# Mutating a minibinder against a tail fiber assembly chaperone

The target was a tail fiber assembly chaperone, or possibly one domain of it. Its site comprised an exposed β-strand, neighboring loops and flanking helices. All structures and binding effects below came from computation rather than experiment.

Target sequence: MEETEFITLEELLFALEAEYPDLVGGRDYLLERRFRDGKQREDAYIIKWPGKYPLPTSQWINEAGLKVREKLPEIRMRSRRDAELAATDWTQSPDAPVDIRTKYAEYRQALRDLPEQPGWPDNVQWPTAPK

Starting binder, 78 residues: MTLEEIEEKLVKMSKEELKELFKKLNKEPYPSEKYYGFVLRVNLDDGDIRILRFLISKDGKEAIARLYESRSGRDYLR

Folding the sequences together gives this model.
């Protein structure tokens, strides 16, 4: 994976989501990233923004985007873990068979413990879901 | 695959590769004097969904990726 010197679309998106949790990308704002000769040459930027907030400055975008960049591996691994937990919530229903609840409870605990692994978040050993 | 990896793959595609991608996605490029364009729905590994509008200049020297919409797929599961 190549690291760019400029802020990407998702870095800007995550920065805006953190600062403006009431806004939704697409509905409330549009973000854009430009390439020349196959390479990004400027930070991602905002092309539509709601009038109730001042437009974030280019300096803010760069600074907030770099903070997100530092956390990207952890943000992505936590998001993947949370998705796996959500996908298996049904196994903990009172209607689930006892052996299914027990097997998936062990799996789900292994998921919750992932941040304790020495390789977290850069080299994660994912548990295998029960069959 | 991350959204950034998808964007960088798209900007490096040849005209032939883009034609095949349009056929595979069953989409036609948007008419424009300067750009070919299309909209992609990208489902990421963590369940998030991105709607990306991608424009590539007809001379191949410029590309623009626009994040048209972003939704967490997990929001409807909670």
């Amino acid at each position: 994976m190549e690291e760019t010197e400029f802020i990407t679309l998702e870095e800007l998106l995550f920065a805006l989501e953190a600062e403006y949790p009431d806004l939704v990308g697409g509905r409330d704002y549009l973000l854009e990233r430009r390439f020349r000769d196959g390479k990004q040459r400027e930070d991602a930027y905002i092309i539509k923004w709601p009038g109730k907030y001042p437009l974030p400055t280019s300096q803010w975008i760069n600074e907030a985007g770099l903070k997100v960049r530092e956390k990207l591996p952890e943000i992505r691994m936590r998001s993947r873990r949370d998705a796996e937990l959500a996908a298996t919530d049904w196994t903990q229903s009172p209607d689930a068979p006892v052996d299914i609840r027990t097997k998936y409870a062990e799996y789900r605990q292994a998921l919750r413990d992932l941040p304790e692994q020495p390789g977290w978040p850069d080299n994660v050993q994912w548990p295998t879901a029960p069959k | 695959m991350t959204l950034e990896e998808i964007e960088e793959k798209l900007v490096k595609m040849s005209k032939e590769e883009l034609k095949e991608l349009f056929k595979k996605l069953n989409k036609e490029p948007y008419p424009s004097e300067k750009y070919y364009g299309f909209v992609l729905r990208v489902n990421l590994d963590d369940g998030d969904i991105r709607i990306l509008r991608f424009l590539i200049s007809k001379d191949g020297k410029e590309a623009i990726a626009r994040l048209y919409e972003s939704r967490s797929g997990r929001d409807y599961l909670r």

The starting design paired its third strand with the target's strand and laid its first helix alongside. Each variant was made from the current lead, the best design so far, and compared with it. All mutations were in the binder.

## Variant 1

Glu7→Lys and Lys12→Leu altered the first helix, and Arg66→Lys the third strand. Glu7 had formed a salt bridge with target Arg33, Arg66 had bridged to target Glu32 and touched target Ile47, and Lys12 had no stable contact. After these mutations, the binder was predicted to bind far more loosely, and the starting design remained the current lead. No reliable complex emerged. Placing a positive lysine opposite target Arg33 was a plausible cause.

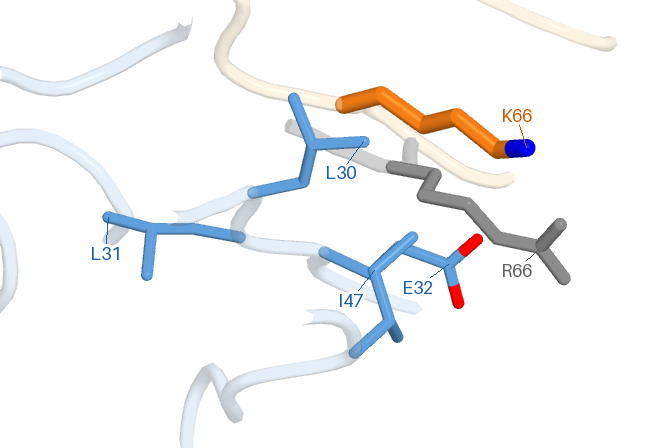
Arg66→Lys near target Leu30, Leu31, Glu32 and Ile47, with the old side chain gray, the new one orange and target residues blue. Dashes in these pictures mark polar contacts in a single prediction; the text follows the consensus of the predictions, so the two can differ.

## Variant 2

Val11→Asn in the first helix accompanied Ala63→Tyr and Tyr68→Ile in the third strand. Val11 and Ala63 had both rested against target Phe35, while Tyr68 had grazed target Gly26 and Leu30. The predicted effect was a large reduction in binding, and the variant was dropped. The binder could not be placed with confidence, perhaps because a polar amide and a bulky ring fitted poorly around target Phe35.

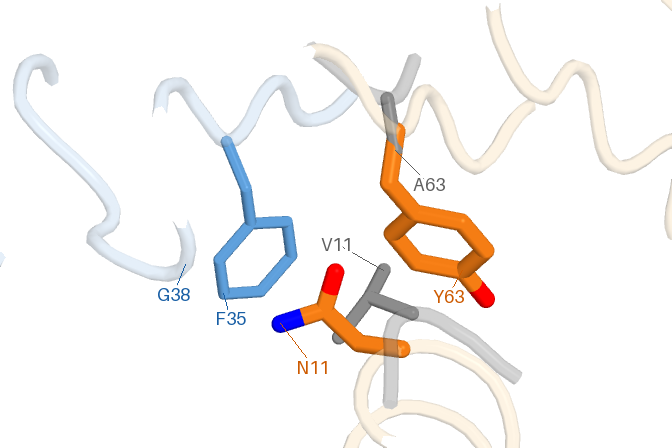
Ala63→Tyr and Val11→Asn with target Phe35 and Gly38.

## Variant 3

Ala65→Ile, Tyr68→Leu and Ser70→Ala all lay in the third strand. Ala65 and Ser70 had made backbone hydrogen bonds to target Arg33 and Gly25, respectively, Ser70 had also touched target Leu13, and Tyr68 had been peripheral. Together they made a better predicted binder, which became the current lead.

Both backbone bonds persisted. Ile65 reached target Leu9 and Phe35, Ala70 added packing against target Gly25, and Leu68 remained peripheral. Added hydrophobic burial may have outweighed the loss of salt bridges from binder Glu8 and Arg50, although no mutation was tested alone.

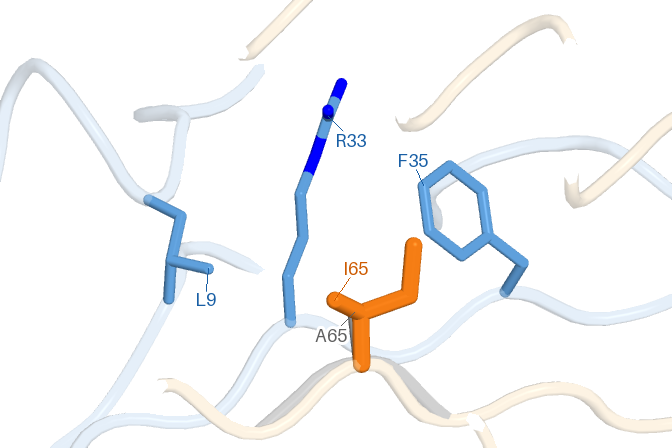
Ala65→Ile with target Leu9, Arg33 and Phe35.

## Variant 4

Leu68→Gly was paired with Arg78→Ser at the C-terminus. Leu68 had only brushed target Gly26 and Leu30, and Arg78 had no lasting contact. This binder was predicted to bind more loosely, and the current lead was kept. Contacts at both positions were unchanged, but binder Arg66 and Ala70 lost packing, despite a new salt bridge from binder Arg50 to target Glu17. A flexible glycine may have loosened the strand.

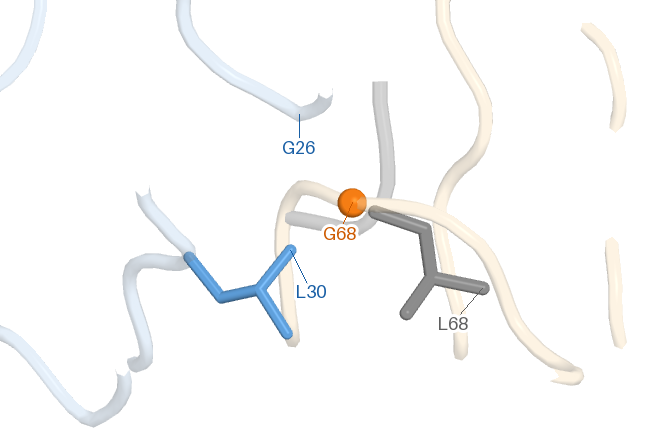
Leu68→Gly with target Gly26 and Leu30.

## Variant 5

Ser32→Lys changed a loop residue with no steady target contact, and Leu68→Tyr restored the original residue at the interface's edge. The variant reduced predicted binding and was dropped. Neither side chain gained a contact, while binder Asp46 lost its hydrogen bond to target Ser79 and binder Arg66 its packing against target Glu32. Local contacts did not explain these losses.

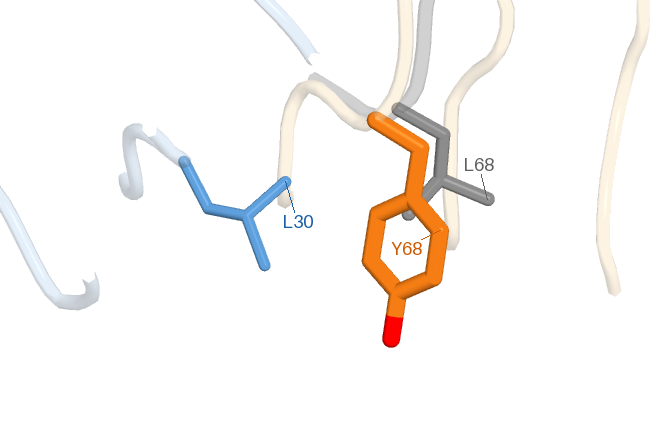
Leu68→Tyr with target Leu30.

## Variant 6

Val11→Ala and Ala63→Gly trimmed two side chains that had contacted target Phe35; Val11 had also touched target Gly38. The pair made a better predicted binder and was carried forward as the current lead.

Ala11 retained both contacts, and Gly63 kept only the backbone hydrogen bond to target Phe35. Binder Glu7 gained packing against target Thr8 and a hydrogen bond to the backbone of target Leu9, and binder Glu4 now packed against target Glu10, although binder Glu62 lost a salt bridge to target Arg34. Less bulk around the phenylalanine may have let the helix settle closer.

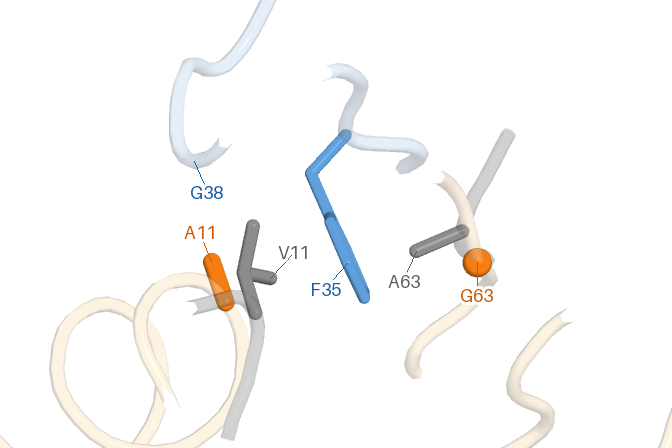
Ala63→Gly and Val11→Ala with target Phe35 and Gly38.

## Variant 7

Glu7→Ser was combined with Asp48→Leu in the second strand. Glu7 had bridged to target Arg33 and hydrogen-bonded to the backbone of target Leu9 and Glu10, and Asp48 had bonded to target Ser79. The binder was expected to bind more loosely, so neither mutation was retained. Ser7 scarcely reached the target, and Leu48 traded a hydrogen bond for packing against target Ala83. Serine was probably too short to replace a carboxylate that capped the start of a target helix.

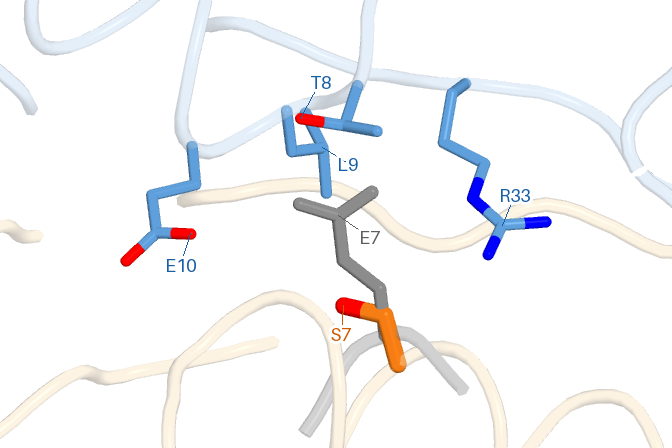
Glu7→Ser with target Thr8, Leu9, Glu10 and Arg33.

## Variant 8

Glu4→Asp shortened a first-helix residue that had hydrogen-bonded to target Thr8 and bridged to target Arg76. Arg78→Gln replaced a residue that had skimmed target Val24. Predicted binding fell, and the current lead stood. Asp4 preserved the same contacts and Gln78 made no stable ones, but binder Glu7 and Arg74 lost packing against target Thr8 and Asp82, respectively. The shorter acid may have needed a less favorable helix position.

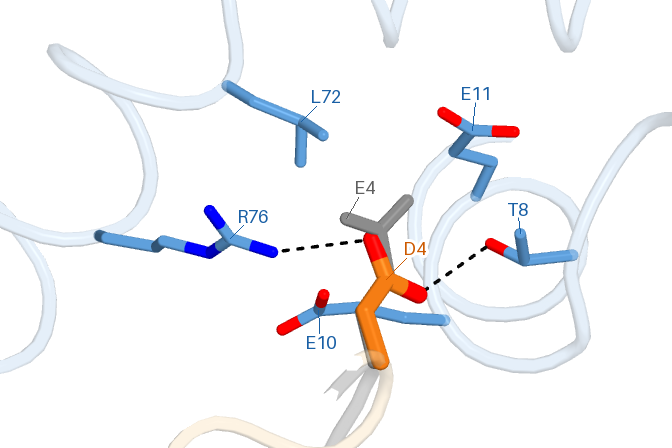
Glu4→Asp with target Thr8, Glu10, Glu11, Leu72 and Arg76.

## Variant 9

Glu4→Ile accompanied Gly47→His and Asp48→Tyr in the second strand. Glu4 had engaged target Thr8 and Arg76, Gly47 had grazed target Ala83, and Asp48 had bonded to target Ser79. These mutations made a far poorer predicted binder and were discarded. His47 gained a hydrogen bond to target Glu84, and Tyr48 bonded to target Ser79. However, nonpolar Ile4 made neither hydrogen bond nor salt bridge, and binder Glu7 lost its helix-capping bonds, which may have outweighed the gains.

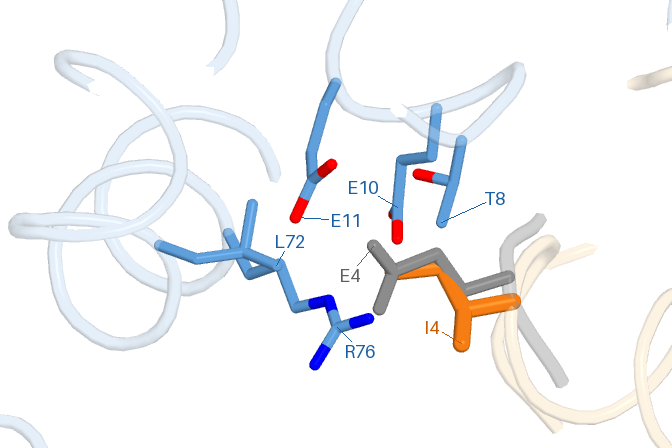
Glu4→Ile with target Thr8, Glu10, Glu11, Leu72 and Arg76.

## Variant 10

Lys12→Thr, Glu62→Arg and Leu68→Arg were introduced together. Lys12 had packed against target Gly38 and Glu62 against target Arg36, while Leu68 had been peripheral. The binder was predicted to bind much more loosely, leaving the current lead in place. Thr12 and Arg68 made only glancing contact, and binder Glu4 lost its bond to target Thr8. Arg62 placed a positive charge beside target Arg36, so repulsion probably contributed.

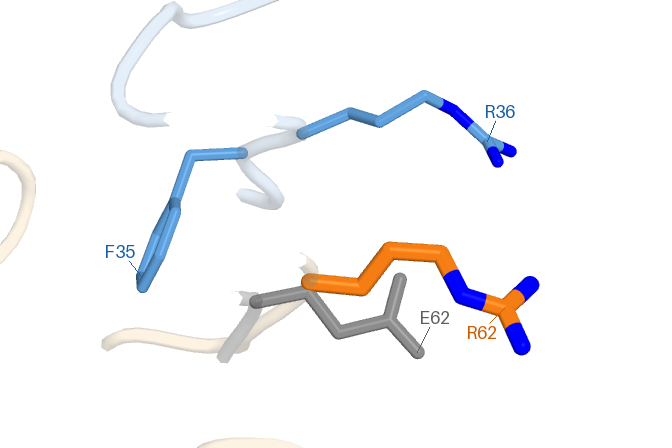
Glu62→Arg with target Phe35 and Arg36.

## Variant 11

Glu4→Asp and Asp48→Leu were now combined, replacing residues that had bonded to target Thr8 and Ser79, respectively. The variant sharply reduced predicted binding and was not kept. The binder shifted on the target: Asp4 bridged to target Arg33 instead of Arg76, Leu48 rested on target Ser79, and binder Glu7 lost its capping bonds. Altering two polar anchors at once may have allowed the slip.

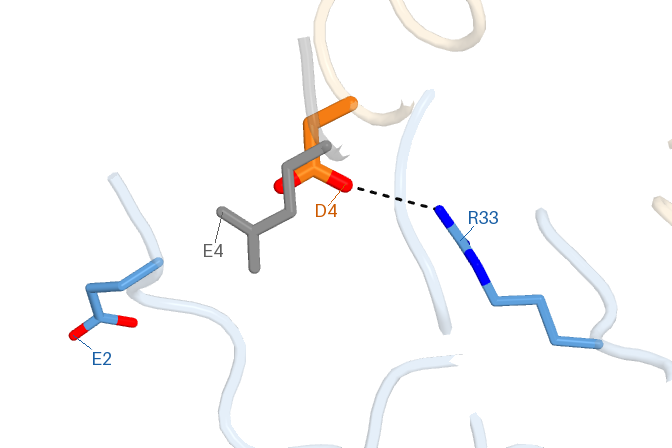
Glu4→Asp with target Glu2 and Arg33, the old binder overlaid on the new pose.

## Variant 12

Glu4→Gln and Ala11→Leu in the first helix joined Glu69→Gln in the third strand. Glu4 had bonded to target Thr8 and Arg76, Ala11 had sat against target Phe35 and Gly38, and Glu69 had brushed target Gly25 and Gly26. The result was a much poorer predicted binder, which was set aside. Gln4 merely packed against target Met1 and Thr8, Leu11 touched only target Phe35, and Gln69 stayed peripheral. Lost charge or added bulk could have displaced the helix, as binder Glu7 again lost its capping bonds.

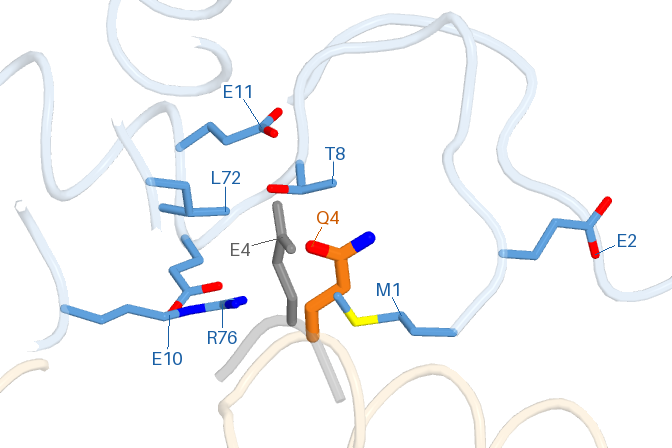
Glu4→Gln with target Met1, Glu2, Thr8, Glu10, Glu11, Leu72 and Arg76.

## Variant 13

Ala11→Ile enlarged the residue beside target Phe35. Arg50→Tyr and Leu67→Tyr replaced second- and third-strand residues that had packed against target Leu13, with Leu67 also touching target Leu31. The binder was expected to bind far more loosely, and the current lead was unchanged. Ile11 and Tyr50 kept their predecessors' contacts, but Tyr67 packed against target Leu9 instead, and binder Glu4 lost its bond to target Thr8. The larger hydrophobic surfaces may have crowded the interface.

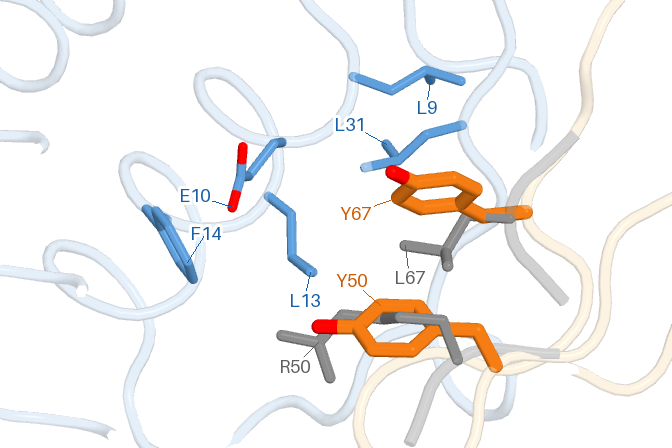
Leu67→Tyr and Arg50→Tyr with target Leu9, Glu10, Leu13, Phe14 and Leu31.

## Variant 14

Ala11→Tyr and Gly63→Asn enlarged two residues that had met target Phe35 through side chain and backbone, respectively. Predicted binding dropped greatly, and both were rejected. Both new side chains packed against the phenylalanine, and binder Glu62 regained its salt bridge to target Arg34, yet binder Glu4 and Glu7 lost contacts with target Thr8. This largely reversed the contact changes of variant 6, suggesting that bulk here held the helix away.

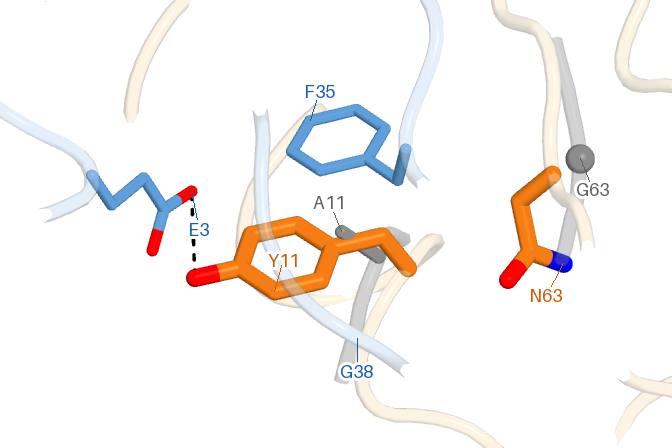
Ala11→Tyr and Gly63→Asn with target Glu3, Phe35 and Gly38.

## Variant 15

Glu7→Tyr, Asp46→Ser and Glu62→Gln removed three acids. Glu7 had capped the target helix and bridged to target Arg33, Asp46 had bonded from a loop to target Ser79, and Glu62 had touched target Arg36. They made a far poorer predicted binder and were not carried forward. Tyr7 packed against target Leu9 and Arg33 without polar bonds, Ser46 made only faint contact, and Gln62 kept its packing. The lost carboxylates had probably complemented this arginine-rich surface.

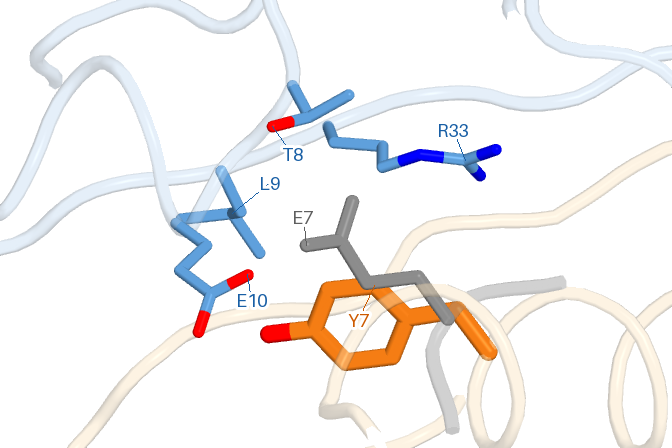
Glu7→Tyr with target Thr8, Leu9, Glu10 and Arg33.

## Variant 16

The mutations were Gly37→Val in the first strand, Arg66→Ile in the third and Tyr76→Phe in a loop. Gly37 had no stable contact, Arg66 had bridged to target Glu32 and touched target Ile47, and Tyr76 had rested on target Ala86. The binder was predicted to bind about as before, and the current lead was retained. Ile66 only packed against target Glu32, Val37 and Phe76 made no steady contact, and binder Glu4 lost its bond to target Thr8. The lost contacts may have been dispensable, or offset by strand-favoring valine and isoleucine.

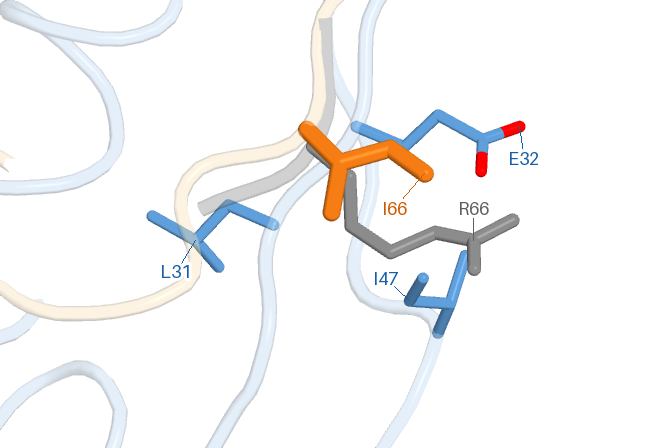
Arg66→Ile with target Leu31, Glu32 and Ile47.

## Variant 17

Ile56→Met in the second strand accompanied Ile65→Leu and Leu67→Phe in the third. Ile56 had packed against target Phe35, Ile65 against target Leu9, Arg33 and Phe35, and Leu67 against target Leu13 and Leu31. The variant greatly reduced predicted binding and was dropped. Met56 and Phe67 preserved their contacts, but Leu65 packed only against target Leu9, and binder Glu4 lost its hold on target Thr8. Shape evidently mattered here, since all three replacements were hydrophobic.

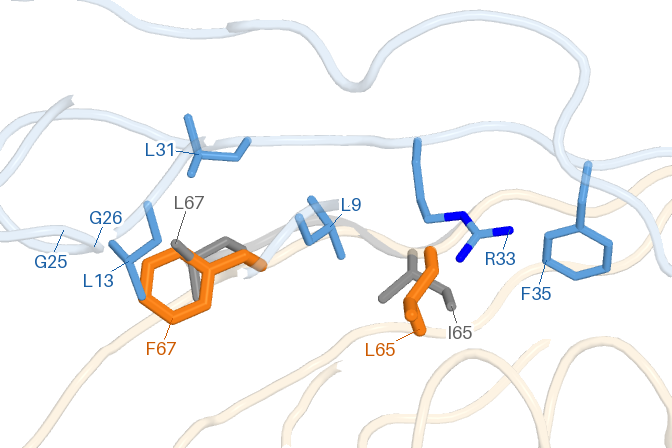
Leu67→Phe and Ile65→Leu with target Leu9, Leu13, Gly25, Gly26, Leu31, Arg33 and Phe35.

## Variant 18

Pro29→Asp changed a loop residue without steady target contact, and Ile65→Ala shortened the side chain spanning target Leu9, Arg33 and Phe35. The pair made a much poorer predicted binder and was not kept. Ala65 retained only its backbone hydrogen bond, Asp29 gained no contact, and binder Glu4 lost contact with target Thr8 and Glu10. Lost hydrophobic packing was the likeliest cause, although removing the proline could also have affected the fold.

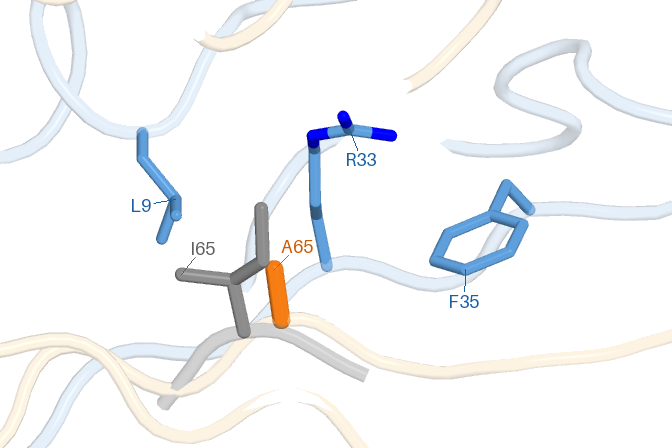
Ile65→Ala with target Leu9, Arg33 and Phe35.

## Final design

The best design was variant 6, which carried Val11→Ala, Ala63→Gly, Ala65→Ile, Tyr68→Leu and Ser70→Ala. It was predicted to bind far better than the starting design, with a confidently modelled interface.

Final sequence: MTLEEIEEKLAKMSKEELKELFKKLNKEPYPSEKYYGFVLRVNLDDGDIRILRFLISKDGKEGIIRLLEARSGRDYLR

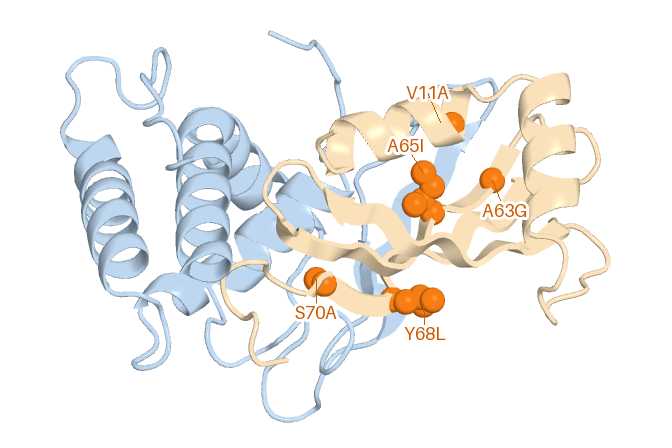
The final complex, with the target pale blue, the binder pale orange and side chains that differ from the start as orange spheres.

## What the predictions favored

Because mutations always came in groups, individual preferences remained inferences. The predictions favored a binder strand paired through positions 63, 65 and 67 with the backbone of target Phe35, Arg33 and Leu31. Its hydrophobic face did best with β-branched isoleucine at 65, reaching target Leu9 and Phe35, and leucine at 67, against target Leu13 and Leu31. Beside target Phe35, small residues were preferred: alanine at 11 and glycine at 63.

Acids supplied the favored polar contacts. Binder Glu4 engaged target Thr8 and Arg76, binder Glu7 capped the target helix and bridged to target Arg33, and binder Asp46 and Asp48 bonded to target Ser79. The salt bridge from binder Arg66 appeared more expendable.

The predictions disfavored bulk at binder positions 11 and 63, aromatic rings at 67, shortened or neutral replacements for the glutamates at 4 and 7, and positive charges facing target Arg33 or Arg36.